Student: The target is a KTSC domain-containing protein from the Rhizobium/Agrobacterium group: MVASDAGENRRLELKPLKSTLIEAIAYDRDSRRLTVYFMDGHVGQFLHVPEGVVLGLELAASPGSFYVSEIRDKYERA

The starting antibody Fv is: VH: EVQLVESGGGLVQPGGSLRLSCAASGFYFSRYGMNWVRQAPGKGLEWVSYISADGSTTYYADSVKGRFTISRDNAKNSLYLQMNSLRAEDTAVYYCARDLYPAWYYSGPSAFWYWGQGTLVTVSS VL: DIVMTQSPLSLPVTPGEPASISCRSSQSLLDSDGYNNLDWYLQKPGQSPQLLIYLASKRASGVPDRFSGSGSGTDFTLKISRVEAEDVGVYYCMQTLTPPTFGQGTRLEIK

Computed backbone of the complex, before any changes:
């Protein structure tokens, strides 16, 4: 399989997470768009997410619990 | 929960064969490249082999090339290592390990995120 | 093959003090996209290895911030700002620019 140029050039921005719910996230700081890649294969995009919230998710002891409590229902979806 | 469970290790004579399995669960197995890494007793880690997510690309360490064959069955969420012409220096704990990135994101070599607990292969007369 | 050389091979440390482990590669690990293809692992006694740092400086999810990685090209360093008892084990660097190769390992022990 040939990786896309965008995917290869963005591997530093994809953050794999240790979670039973979330496989990885990608955050675009300029647009404040958070993409969440779920373990079941779904992809969610969230708009206007502050960087501080994304850092909170990355540092959480349970990223899945943090997502449910601080992200899932608090930001506009794309 | 992501789990990788190796099996098939045991005692075998030099020149013999053994087939290792790694059962994967808790993630989409077909999205990730997989690796075998071994560790001789009291020694460091040695990468053995790699297979891409769709199985189309394989790589081998020079020390095992021509003797070992990596394969996968994505329908069964299973990774395999066929080991032929075994030698005493193949004695090690064998780990299966999953790539950090899914193939749809990055298909090149990457770090090993999840590891099994290993299965011991002993090659001795 | 790219040869990975670690130093020191044995590192006794008093709890609470910093530790530093060096890894040198026989070829530059910097790829054409600007990534350093160098990862760090810890193998605690009796356990499988666990990823600490990837792409030279990125901390894996769940790894405490007292661990940091730095370096570029051929010279890389793993630092532990304050060693804790749970940090005991063998540390390995690994390159992924070509088929992977590991350093020899650095055994960190509490003295």
């Amino acid at each position: 399989m040939v990786a896309s140029d965008a995917g290869e050039n963005r591997r530093l921005e994809l953050k794999p997470l240790k979670s039973t719910l979330i496989e990885a996230i990608a955050y675009d700081r300029d647009s404040r768009r958070l993409t969440v890649y779920f373990m079941d294969g779904h992809v969610g995009q969230f708009l206007h997410v502050p960087e501080g919230v994304v850092l909170g998710l990355e540092l959480a002891a349970s990223p899945g619990s943090f997502y449910v409590s601080e992200i899932r229902d608090k930001y506009e979806r794309a | 929960e992501v789990q990788l469970v190796e099996s098939g290790g045991g005692l075998v004579q030099p020149g013999g064969s053994l087939r290792l399995s790694c059962a994967a669960s808790g993630f989409y197995f077909s999205r990730y490249g997989m690796n075998w890494v071994r560790q001789a007793p009291g020694k460091g880690l040695e990468w053995v082999s790699y297979i891409s997510a769709d199985g189309s690309t394989t790589y081998y360490a020079d020390s095992v090339k021509g003797r070992f064959t990596i394969s996968r069955d994505n329908a069964k969420n299973s990774l395999y290592l066929q080991m032929n012409s075994l030698r005493a220096e193949d004695t090690a704990v064998y780990y299966c390990a999953r790539d950090l990135y899914p193939a749809w994101y990055y298909s090149g070599p990457s770090a090993f995120w999840y590891w099994g607990q290993g299965t011991l292969v002993t090659v001795s007369s | 093959d790219i040869v990975m050389t670690q130093s020191p091979l044995s590192l006794p440390v008093t709890p609470g003090e910093p530790a530093s482990i060096s890894c040198r590669s026989s070829q530059s690990l910097l790829d054409s996209d600007g990534y350093n293809n160098l990862d760090w692992y810890l193998q605690k006694p009796g356990q499988s290895p666990q990823l600490l740092i990837y792409l030279a400086s990125k901390r894996a999810s769940g790894v405490p911030d007292r661990f940091s990685g730095s370096g570029s090209g051929t010279d890389f360093t793993l630092k532990i700002s304050r060693v804790e008892a749970e940090d005991v084990g063998v540390y390995y660097c690994m390159q992924t620019l070509t088929p992977p190769t590991f350093g020899q390992g650095t055994r960190l022990e509490i003295k």

Every structure and binding outcome here comes from prediction, and none has been measured.

Numbering each chain sequentially, with HC for heavy and LC for light, how does HC R31Y look for binding?

Tutor: Poor; predicted binding deteriorates. HC R31, in CDR-H1, forms a salt bridge with E23 on a target strand. With tyrosine there, the complex can't be modelled with confidence. Tyrosine can donate a hydrogen bond but has no positive charge, so losing the charge pair is the likely cost.

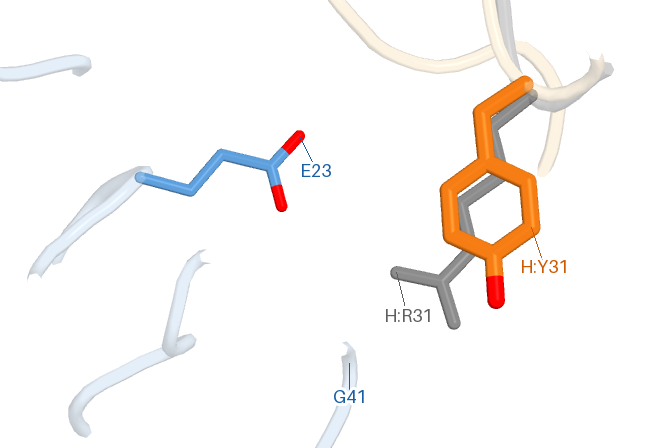
HC R31Y near target E23 and G41, with the old side chain gray, the new one orange and target residues blue. In every panel, a dashed line is a polar contact in that particular model; the description keeps to bonds found in a majority of the models.

Student: Briefly, what do HC Y105E and LC D33E together do to binding?

Tutor: They are predicted to impair it. HC Y105, in CDR-H3, lies against target R10 and L14 and hydrogen-bonds to the L14 backbone, while LC D33, in CDR-L1, has no consistent contact. The variant has no reliable pose. Glutamate is a poor substitute for a ring beside leucine, which makes the HC swap the likelier cause, though the pair can't be separated.

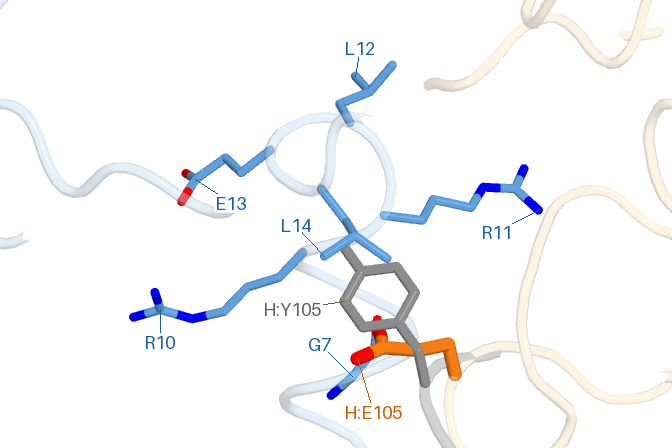
HC Y105E overlaid on the earlier pose, near target R10 and L14.

Student: How would binding shift with HC Y101V plus LC Y35V?

Tutor: It would likely weaken. HC Y101, in CDR-H3, covers target L14 and P16, and LC Y35, in CDR-L1, touches target R11. With both valines, the placement becomes uncertain. Valine is hydrophobic but short and may not reach those surfaces; either swap could be responsible.

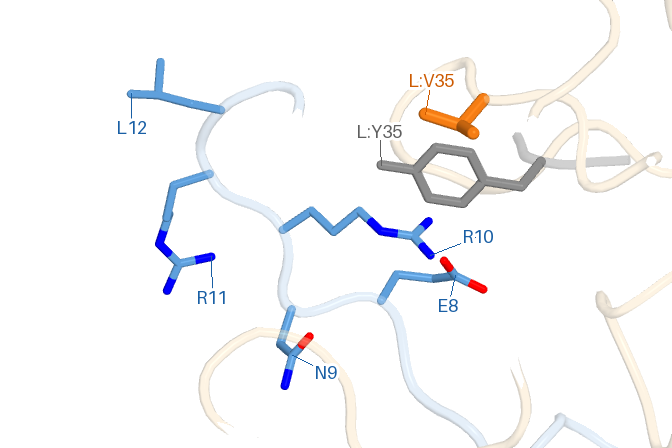
LC Y35V beside the target stretch from E8 to L12.

Student: Would you keep or drop the variant with HC W113I and LC S61W?

Tutor: Drop it; modelled binding suffers. HC W113, in CDR-H3, rests against target K18. LC S61, in CDR-L2, touches target L17 and hydrogen-bonds to the K18 backbone. No dependable pose emerges after the swaps. One removes a ring and the other adds bulk beside the same target loop, so the blame is unclear.

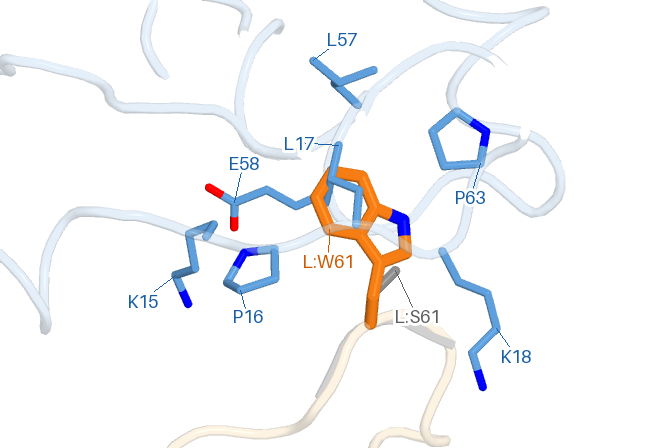
LC S61W overlaid on the earlier pose, near target L17 and K18.

Student: How does HC W113D look on its own?

Tutor: Unfavorable; computed binding falls. The tryptophan's contact with target K18 gives way to an uncertain pose. Aspartate might seem a natural partner for lysine, but lysine also has a long hydrocarbon stem, and covering that may matter more here than pairing with its charge.

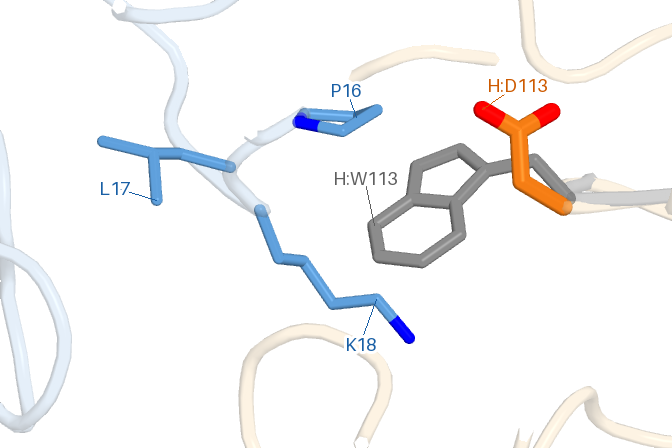
HC W113D overlaid on the earlier pose, beside target P16, L17 and K18.

Student: In short, HC Y101F with HC Y105F?

Tutor: No real effect is predicted, so the starting sequence remains the working design. HC F101 still covers target L14 and P16. HC F105 keeps its contact with L14 but loses R10 and the hydrogen bond to the L14 backbone. Both rings survive, which suggests they matter more than the hydroxyls, although opposing effects could be cancelling.

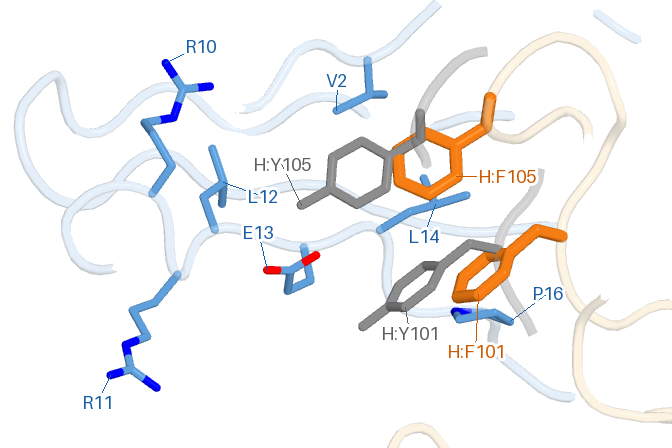
HC Y101F and HC Y105F with target R10, L14 and P16.

Student: How would binding respond if the binder took on LC S61Y?

Tutor: It would probably not shift, and the serine stays. Tyrosine gives up the hydrogen bond to the target K18 backbone and makes one to the target A60 backbone, while touching L17, K18 and P63. There is room for a ring, then, but the wider contact may only repay what is lost.

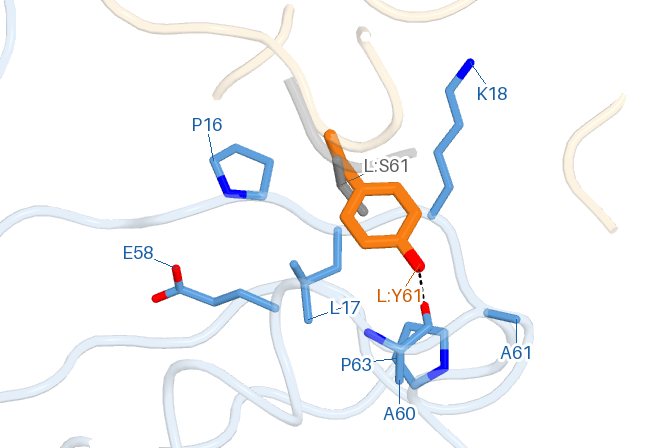
LC S61Y among target L17, K18, A60 and P63.

Student: Keep or drop HC W113S?

Tutor: Drop it; binding is expected to suffer. Without the tryptophan against target K18, the binder again has no trustworthy placement. Serine is neutral, so aspartate's charge is unlikely to be the whole story. Both small, polar residues remove a broad nonpolar face.

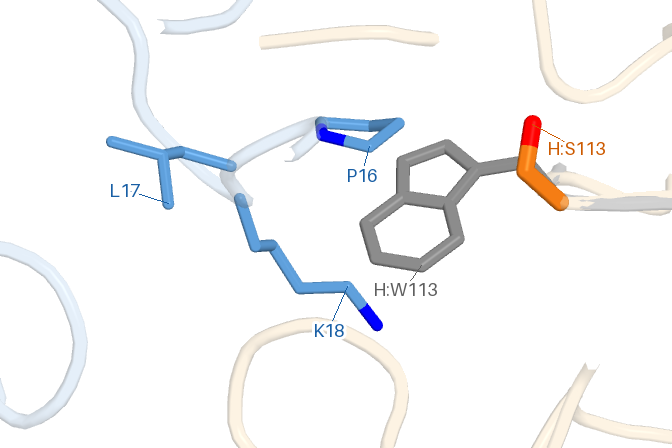
HC W113S overlaid on the earlier pose, near target P16, L17 and K18.

Student: What is the outlook for HC Y32W?

Tutor: Poor; predicted binding declines. HC Y32, in CDR-H1, hydrogen-bonds to target E23, and the tryptophan variant can't be positioned reliably. Tryptophan has a donor too, but it sits elsewhere on a bulkier ring and probably can't reproduce the hydroxyl's geometry.

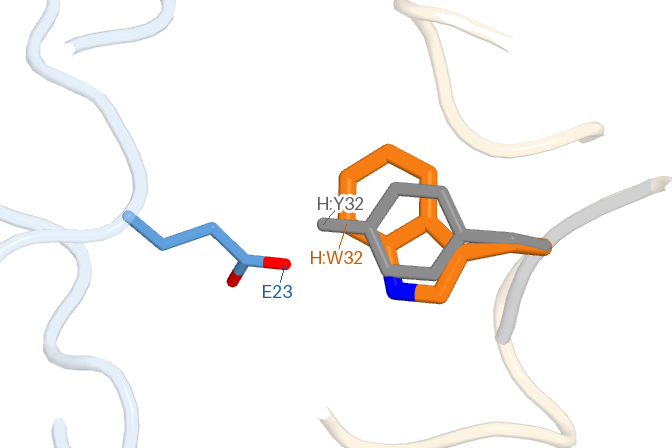
HC Y32W overlaid on the earlier pose, next to target E23.

Student: Briefly, HC Y101D and binding?

Tutor: It impairs it, by prediction. The ring over target L14 and P16 is gone, and the pose becomes doubtful. Those nonpolar side chains offer a carboxylate nothing in return for shedding its water. Since phenylalanine is tolerated, this position seems to need a hydrophobic surface.

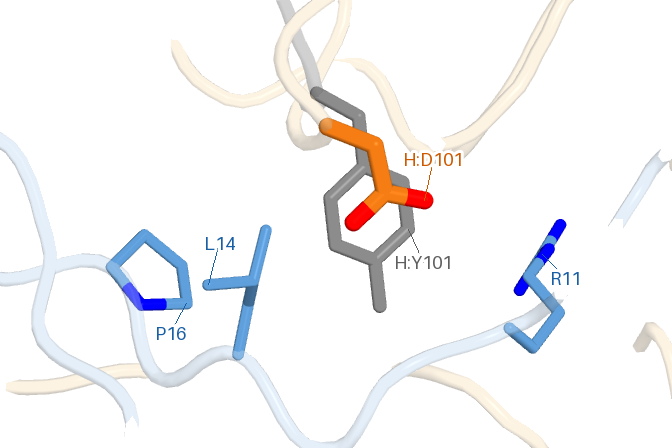
HC Y101D with target R11, L14 and P16.

Student: What would happen to binding with HC W113F?

Tutor: It would probably strengthen, and this becomes the working design. Where tryptophan touches only target K18, phenylalanine lies along P16, L17 and K18. LC Y35 also gains a contact with target N9. The smaller ring appears to settle more closely against the loop while keeping the nonpolar face that aspartate and serine lack.

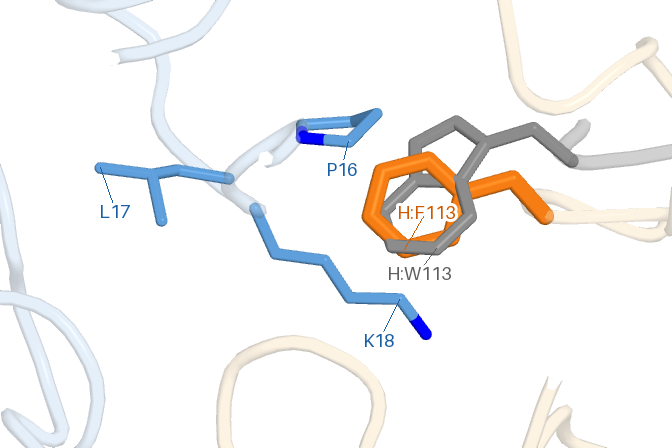
HC W113F alongside target P16, L17 and K18.

Student: Would you keep LC S61K on top of that?

Tutor: Drop it; predicted binding suffers badly. In the working design, the serine touches target L17 and K18 and hydrogen-bonds to the K18 backbone. Lysine leaves no credible pose. Size alone is an unlikely explanation, because tyrosine fits in the earlier step. A positive charge next to target K18 is the more plausible trouble.

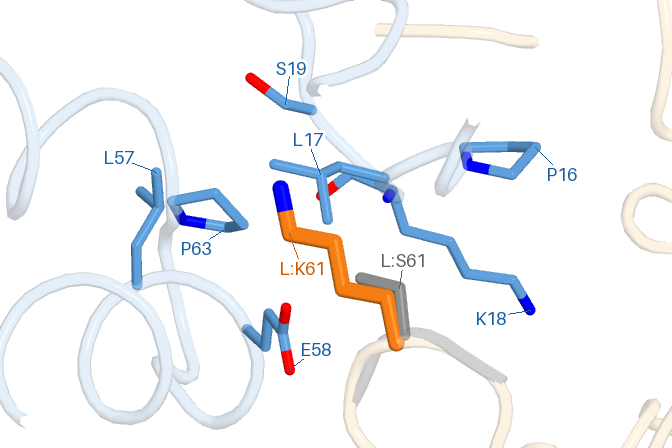
LC S61K overlaid on the earlier pose, near target L17, K18 and E58.

Student: How does LC Y35N look?

Tutor: Unremarkable, with modelled binding about unchanged, so the tyrosine stays. By now it hydrogen-bonds to target N9 and to the backbone from N9 to R11, and touches N9, R11 and L12. Asparagine holds no lasting contact, and HC Y106 loses a hydrogen bond to target R11 as well. The contacts don't explain why this costs so little; perhaps that stretch is flexible and contributes little.

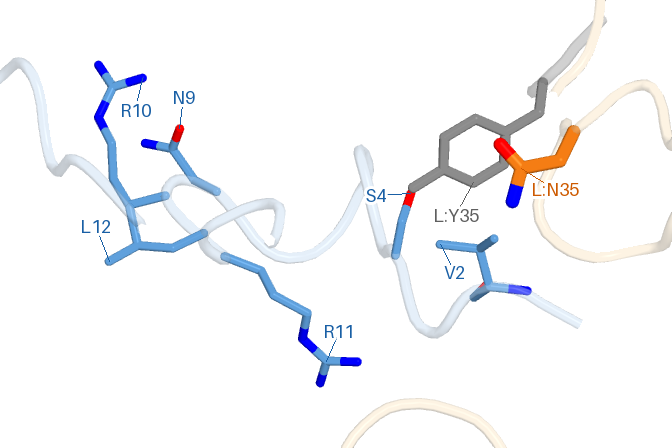
LC Y35N near target N9, R10, R11 and L12.

Student: HC Y28R and binding?

Tutor: It is predicted to improve it, and the swap joins the working design. HC Y28, in CDR-H1, leans on target M39 and D40. Arginine instead forms a salt bridge with target E23, the pose shifts, and HC R31 loses its own bridge to E23. The glutamate thus changes partners, and the gain may come from better geometry or from the shifted pose.

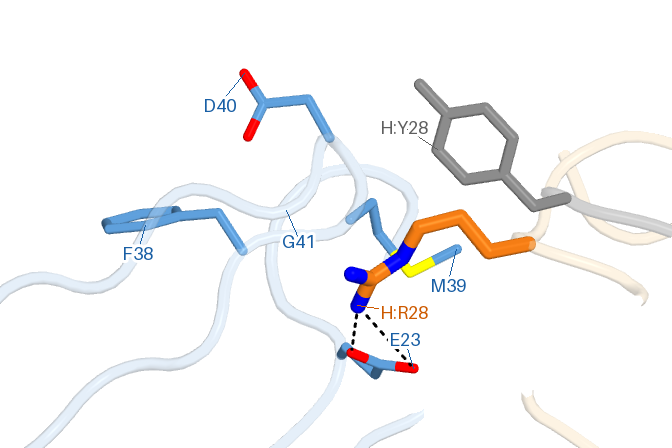
HC Y28R with target E23, M39 and D40.

Student: How would binding move with HC Y101F and LC R59Q together?

Tutor: It would probably strengthen, so both enter the working design. HC F101 keeps target L14 and P16 and adds V2. At LC 59, in CDR-L2, glutamine retains arginine's backbone hydrogen bond to target K15. The pose shifts, and HC Y106 now touches target M1 and V2 and hydrogen-bonds to the M1 backbone. A less polar ring may suit V2, and removing a positive charge may ease the approach to K15, but neither swap is tested alone.

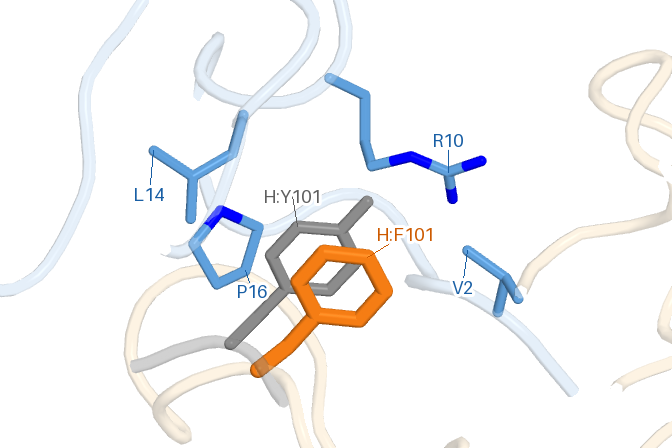
HC Y101F among target V2, L14 and P16.

Student: Keep or drop HC F113Q with LC K58Y?

Tutor: Drop it; computed binding falls sharply. HC F113 lines target P16, L17 and K18, and LC K58, in CDR-L2, forms a salt bridge with target E13. The variant has no convincing pose. A polar residue at HC 113 echoes the earlier losses there, but the charge pair goes too, so either or both could matter.

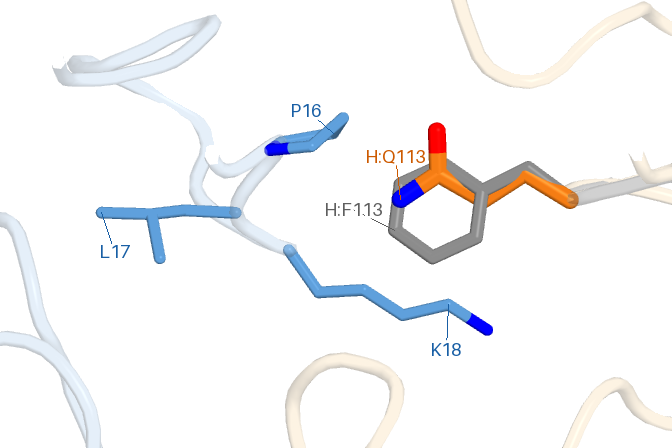
HC F113Q overlaid on the earlier pose, beside target P16, L17 and K18.

Student: How does HC P102M look for binding?

Tutor: Very poor; predicted binding deteriorates steeply. HC P102, in CDR-H3, sits against target L14, and with methionine the placement is unreliable. Methionine is hydrophobic too, so the loss probably concerns shape. Proline restricts the backbone and may hold the neighboring rings in position, while a longer, flexible side chain could crowd the site.

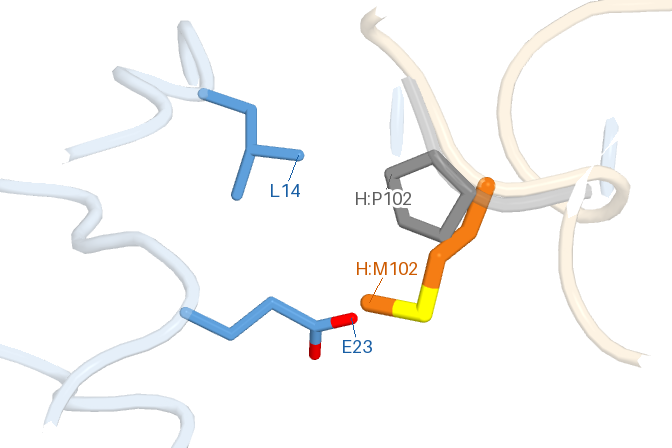
HC P102M overlaid on the earlier pose, with target L14 and E23.

Student: Which design comes out best overall?

Tutor: The one carrying HC Y28R, HC Y101F, HC W113F and LC R59Q. It is predicted to bind far better than the start, with a confidently modelled interface: VH: EVQLVESGGGLVQPGGSLRLSCAASGFRFSRYGMNWVRQAPGKGLEWVSYISADGSTTYYADSVKGRFTISRDNAKNSLYLQMNSLRAEDTAVYYCARDLFPAWYYSGPSAFFYWGQGTLVTVSS VL: DIVMTQSPLSLPVTPGEPASISCRSSQSLLDSDGYNNLDWYLQKPGQSPQLLIYLASKQASGVPDRFSGSGSGTDFTLKISRVEAEDVGVYYCMQTLTPPTFGQGTRLEIK

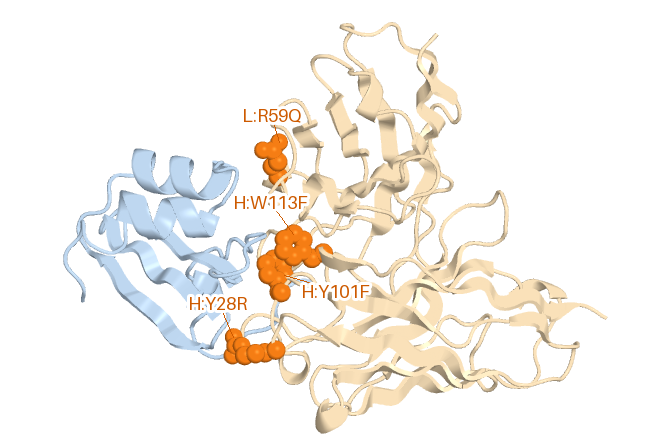
The final complex, with the target pale blue, the binder pale orange and side chains that differ from the start as orange spheres.

Student: What does this target want from a binder?

Tutor: The predictions favor nonpolar cover for the target loop from L14 to K18. That means rings at HC 101 and HC 105, proline at HC 102, and phenylalanine over tryptophan at HC 113. HC L100 against target P16 and HC W104 against target L14 and Y37 complete the patch, though neither is varied.

Around it, they favor well-placed polar partners. Target E23 takes a salt bridge from HC R28 and a hydrogen bond from HC Y32, and target E13 pairs with LC K58. Serine suffices at LC 61 to bond with the target K18 backbone. In the final model, the target's first residues also meet HC Y106 and the LC, although what that contributes is untested, and LC 35 tolerates asparagine earlier on.

They argue against small polar residues at HC 113, aspartate at HC 101, lysine at LC 61, tryptophan at HC 32, methionine at HC 102, and removing the arginine that pairs with target E23. Extra contacts alone don't guarantee better predicted binding; the shape and charge of each side chain appear to count for more.